# Shaping a minibinder against a Brevundimonas oxidoreductase

The target is an oxidoreductase from Brevundimonas, possibly a single domain of it.

Target sequence: MDVFYCLIHTPEAITPELCVLPGATEVEAVRGLTEVARDWPRLERIDLYRGNHEVRSFAPSDLALVRPIRALAA

Starting binder sequence: PLIDFEELLKKAEEVGSYEGAVDLVREAVKNDEELSDLFDLPVSLLQGHIDENSFRQIMKVMSIYQNSQLNQ

All structures and binding effects described here are predicted by computation, and none has been measured.

## Helix 3 and the target's strands

The first mutant carries P42Y. In the starting design, our initial incumbent, Pro42 only grazes the target's Tyr5 and Leu18. What P42Y does to predicted binding is weaken it sharply. No reliable bound structure emerges, so we can only infer that a large, rigid ring fits poorly here.

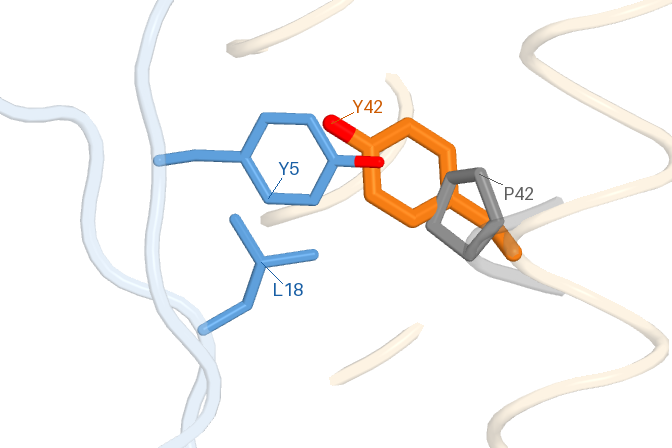
P42Y beside target Tyr5 and Leu18, with the old side chain in gray, the new one in orange and target residues in blue. Each close-up shows one of several predicted models, with close polar atoms joined by dashes; the text counts only contacts that most of the models share.

The replacement D37A trims a binder aspartate that rests against target Asn52. As a result, predicted affinity holds, and the incumbent stays. Alanine hardly reaches Asn52, while binder Leu38 picks up contact with it. The carboxylate seems dispensable.

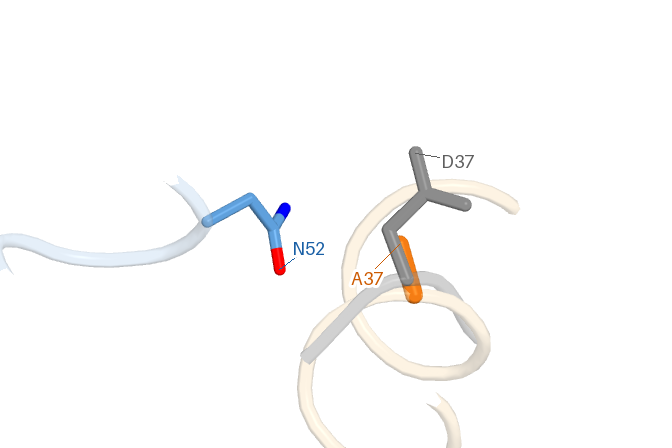
D37A beside target Asn52.

Next, L45M changes a binder leucine that lies against target Leu7 and Tyr49. Predicted affinity is compromised. Methionine keeps both partners and adds target Tyr5, so the contacts do not explain the loss. One possibility is the cost of holding a more flexible chain still.

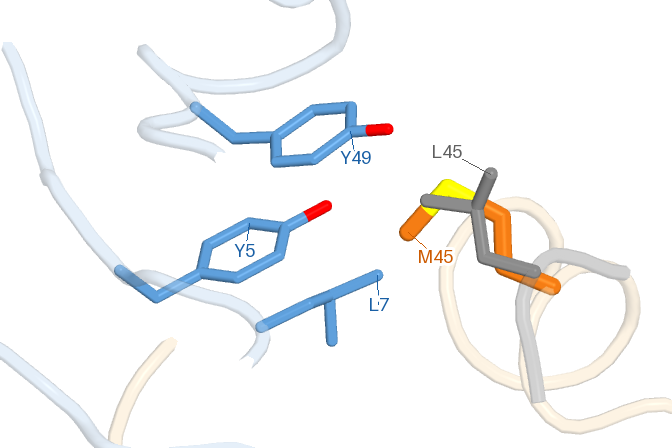
L45M with target Tyr5, Leu7 and Tyr49.

L41V shortens the binder leucine that meets target Tyr49 and Asn52. The modelled interaction loses strength against the incumbent. Valine keeps Tyr49 but trades Asn52 for target Tyr5. Its shorter reach may matter, as may its branching next to the backbone, which helices tend to disfavor.

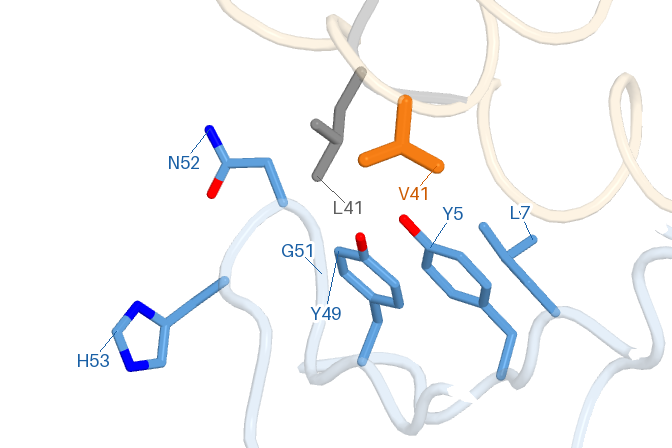
L41V with nearby target residues, including Tyr5, Tyr49 and Asn52.

L38F puts a ring where binder Leu38 nestles among target Met1, Val3 and Gly51. Set against the incumbent, this mutant is predicted to be a far weaker binder. It cannot be placed on the target with confidence. The space that accepts leucine may be too tight for phenylalanine.

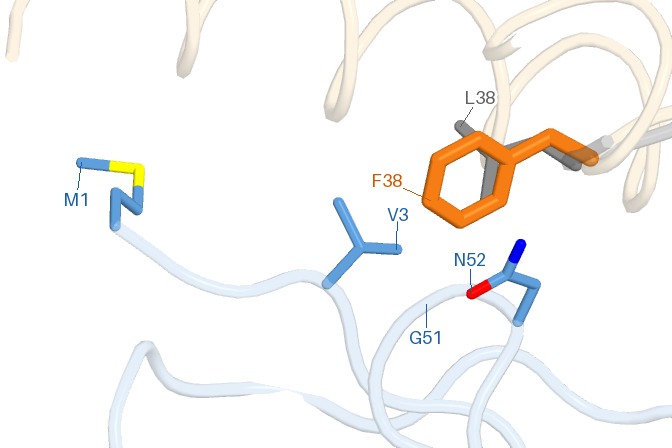
L38F among target Met1, Val3, Gly51 and Asn52.

A double mutant combines E34F, at a glutamate touching target Met1, with L41G, at the leucine touching target Tyr49 and Asn52. Adding both to the binder should make binding much weaker. The complex is too uncertain to read contacts from. Glycine removes a packing side chain and can loosen a helix, which would agree with L41V, but E34F may share the blame.

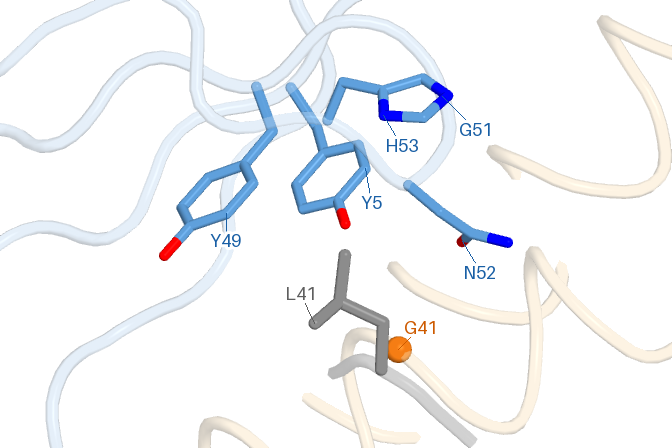
L41G with nearby target residues, including Tyr49 and Asn52.

## Both helices around target Tyr5, Leu18 and Val20

On helix 4, K60L replaces a lysine lying against target Val20, while V61Y replaces a valine against target Val3 and Tyr5. The predicted effect of the pair is to weaken binding greatly. No dependable binding geometry remains. Crowding by the tyrosine is plausible, although neither replacement is tested alone.

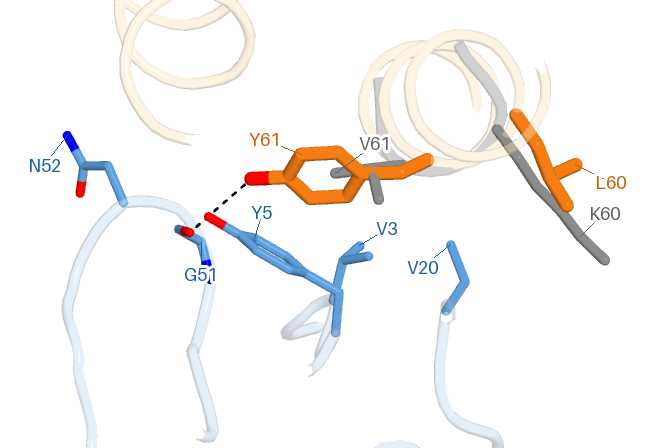
V61Y and K60L near target Val3, Tyr5 and Val20.

P42M returns to the binder proline that skims target Tyr5 and Leu18. As a result of this replacement, predicted affinity increases, and the mutant becomes the incumbent. Met42 now packs against both residues. Elsewhere, binder Leu38 gains target Tyr5, binder Gln57 gains target Cys19, and binder Tyr65 gains target Val3. The binder's Asp37 and Leu41 ease away from target Asn52 and Tyr49, respectively.

Compare this with P42Y. Both remove a proline from a helix, so that alone is not enough. Methionine probably bends into a space that proline underfills and tyrosine cannot fit.

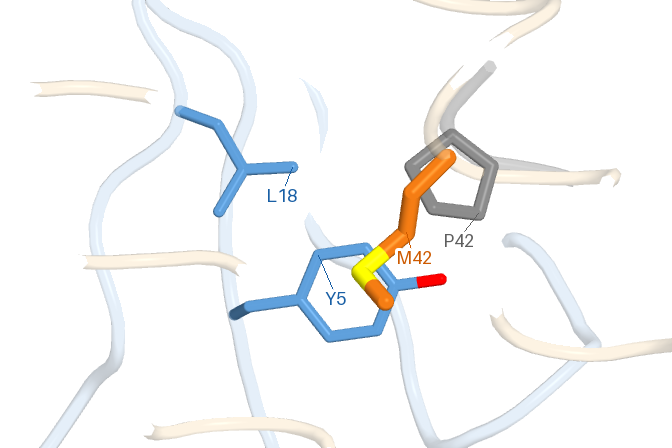
P42M beside target Tyr5 and Leu18.

With Met42 carried forward, Q57M and K60W come together. Binder Gln57 touches target Leu18 and Cys19 and hydrogen-bonds to the backbone of Val20, a residue that binder Lys60 also touches. Predicted affinity falls. Met57 meets target Leu18 and Val20, and Trp60 keeps Val20, but the hydrogen bond is gone. Binder Ile58 also loses target Leu18, and binder Val61 loses target Val20. Extra hydrophobic surface apparently fails to repay these losses, though the two replacements cannot be judged separately.

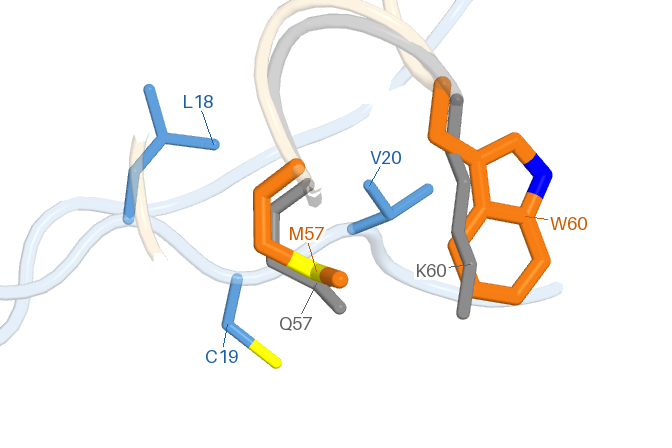
Q57M and K60W along target Leu18, Cys19 and Val20.

The next mutant pairs L41F with Q47E. Binder Leu41 now rests on target Asn52, and Gln47, in a binder loop, just brushes target Ile14 and Pro16. The modelled interaction keeps about the strength of the incumbent, and neither replacement is retained. Phe41 reaches target Tyr49 as well as Asn52, Glu47 finds no lasting partner, and binder Leu38 loses target Tyr5. Position 41 seems to tolerate growth better than shrinkage, at least in this pairing.

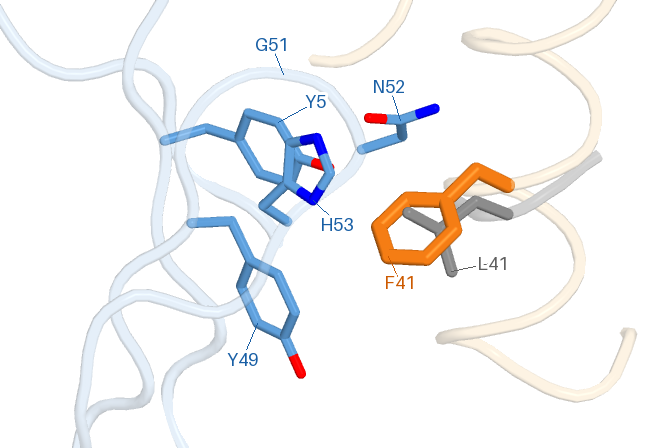
L41F with nearby target residues, including Tyr5, Tyr49 and Asn52.

## Side chains facing target Val3, Leu7 and Leu18

I64D places a carboxylate where binder Ile64 covers target Val3. Compared with the incumbent, this mutant is a weaker binder in the prediction. Asp64 makes only glancing contact with target Val3 and Val20. The likely reason is that a short, charged side chain gives up hydrophobic packing and finds no polar partner in the valine side chains.

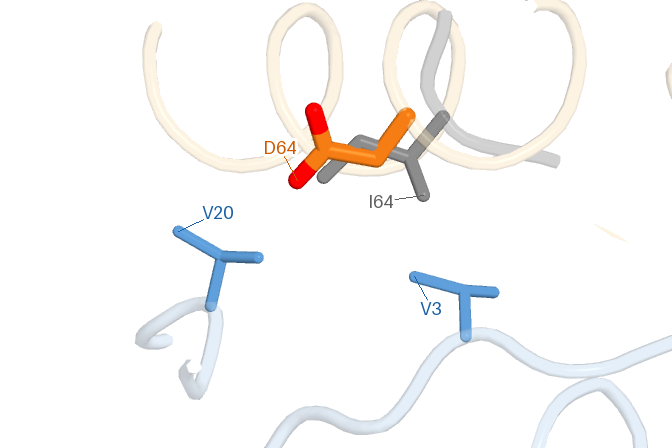
I64D near target Val3 and Val20.

L45I swaps the binder leucine on target Leu7 and Tyr49 for its isomer. Adding it is expected to make binding weaker. Both contacts persist, and binder Leu41 even regains target Tyr49, so the contacts offer no explanation. As with L45M, hydrophobicity alone appears insufficient, and shape probably matters.

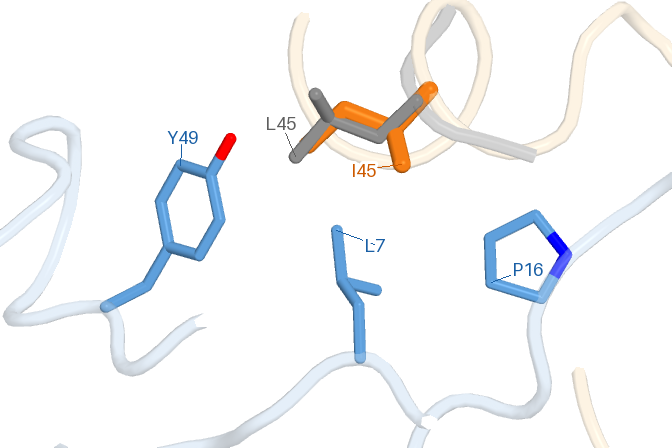
L45I with target Leu7, Pro16 and Tyr49.

D37N alters the binder aspartate now at the fringe of target Asn52, and its companion I58R alters an isoleucine seated on target Leu18. What they do to computed binding is weaken it severely. The mutant has no trustworthy bound arrangement. Since position 37 tolerates alanine, suspicion falls on the long, charged arginine at a hydrophobic contact, but this remains an inference.

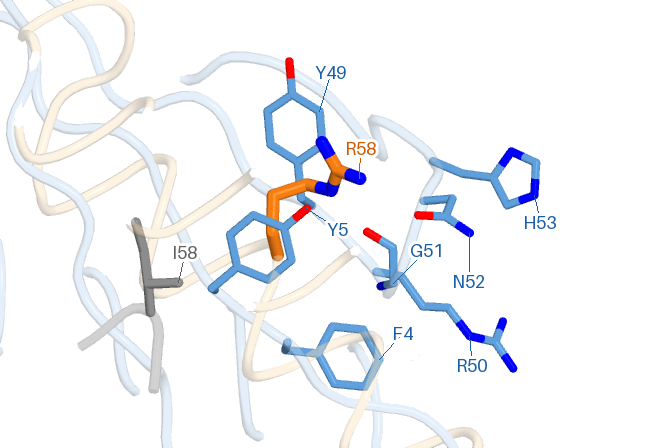
I58R, with the mutant laid onto the earlier design's pose, shown with target residues including Tyr5, Tyr49 and Arg50.

V61I and Y65A change two residues of helix 4: Val61 touches target Val3, Tyr5 and Val20, and Tyr65 touches target Val3. As a result of the pair, predicted affinity increases, and both join Met42 in the new incumbent. Ile61 keeps the valine's partners and adds target Leu18, which binder Met42 relinquishes. Ala65 sits against target Met1 and Val3. Binder Leu38 also gains Met1, and binder Ser68 now rests on target Asp2 and hydrogen-bonds to its backbone.

Modest growth at position 61 may fill space without the crowding suspected for tyrosine, while a small residue at 65 may let the helix settle against the target's N-terminus. The credit belongs to the pair.

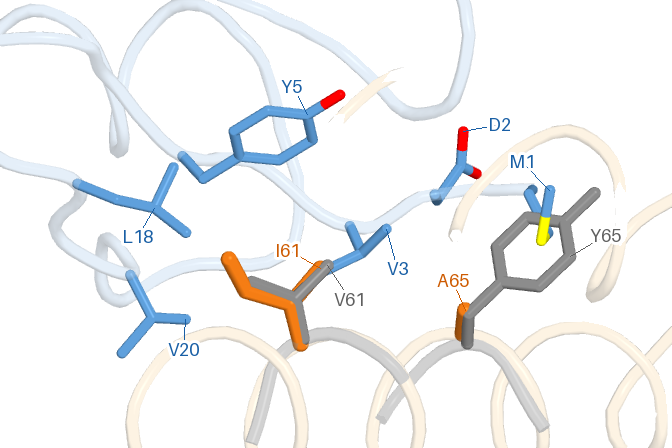
V61I and Y65A with target Met1, Asp2, Val3, Tyr5, Leu18 and Val20.

## The binder loop and its flanking helices

H49N replaces a binder loop histidine that leans on target Thr15. Predicted affinity is essentially unaltered, so His49 stays. Asparagine preserves the contact and adds a hydrogen bond to Thr15. Such a bond may gain little because both partners must give up bonds to water.

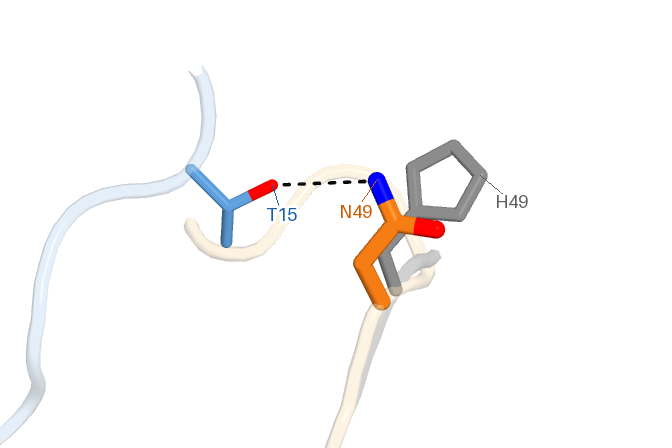
H49N beside target Thr15.

L45F enlarges the binder leucine on target Leu7 and Tyr49, while I64V shortens the isoleucine on target Val3. The computed interaction roughly matches the incumbent's strength, and the pair is not carried forward. Both positions keep their partners. Binder Gln47 takes over from Leu46 on target Thr15, binder Ile61 loses target Leu18, and binder Asp51 no longer lies near the like charge of target Glu17. Gains and losses may cancel, or both replacements may simply be tolerated.

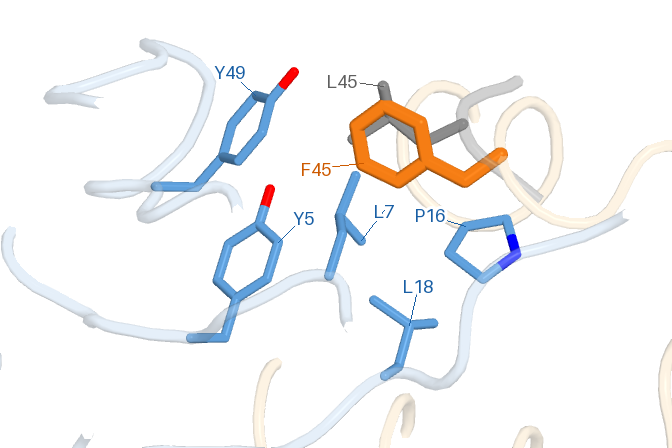
L45F with nearby target residues, including Leu7 and Tyr49.

## The interface as a whole

The best design overall carries P42M, V61I and Y65A. It is predicted to bind far better than the starting design, and its interface is modelled with confidence.

Final binder sequence: PLIDFEELLKKAEEVGSYEGAVDLVREAVKNDEELSDLFDLMVSLLQGHIDENSFRQIMKIMSIAQNSQLNQ

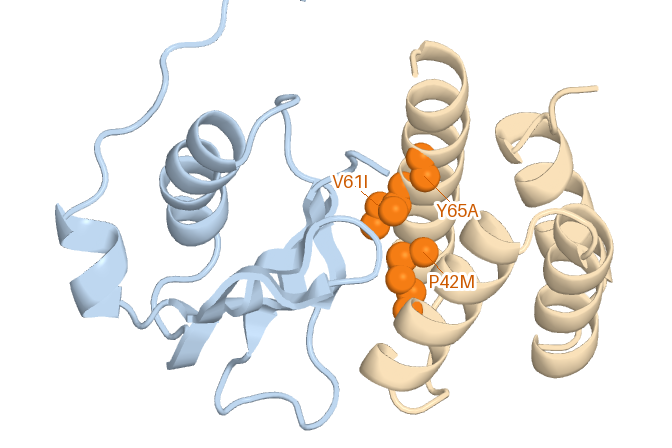
The final complex, with the target in pale blue, the binder in pale orange and the side chains that differ from the start as orange spheres.

The predictions favor two helices that present closely fitted hydrophobic side chains to target Val3, Tyr5, Leu7, Leu18, Val20 and Tyr49. On binder helix 3, they favor leucine at 38, 41 and 45 and a flexible methionine at 42. Phenylalanine is tolerated at 41 or 45 in the pairings tried. On helix 4, they favor hydrophobic residues at 58 and 64, and isoleucine at 61 together with alanine at 65. Binder Gln57 and Ser68 complement this packing with hydrogen bonds to the target's backbone, while the changes tried at 37, 47 and 49 show no benefit.

The predictions disfavor phenylalanine at binder position 38, tyrosine at 42, a shorter side chain at 41, methionine or isoleucine at 45, and aspartate at 64. Tyrosine at 61, arginine at 58 and loss of the Gln57 hydrogen bond also look worth avoiding, although that evidence comes only from double mutants.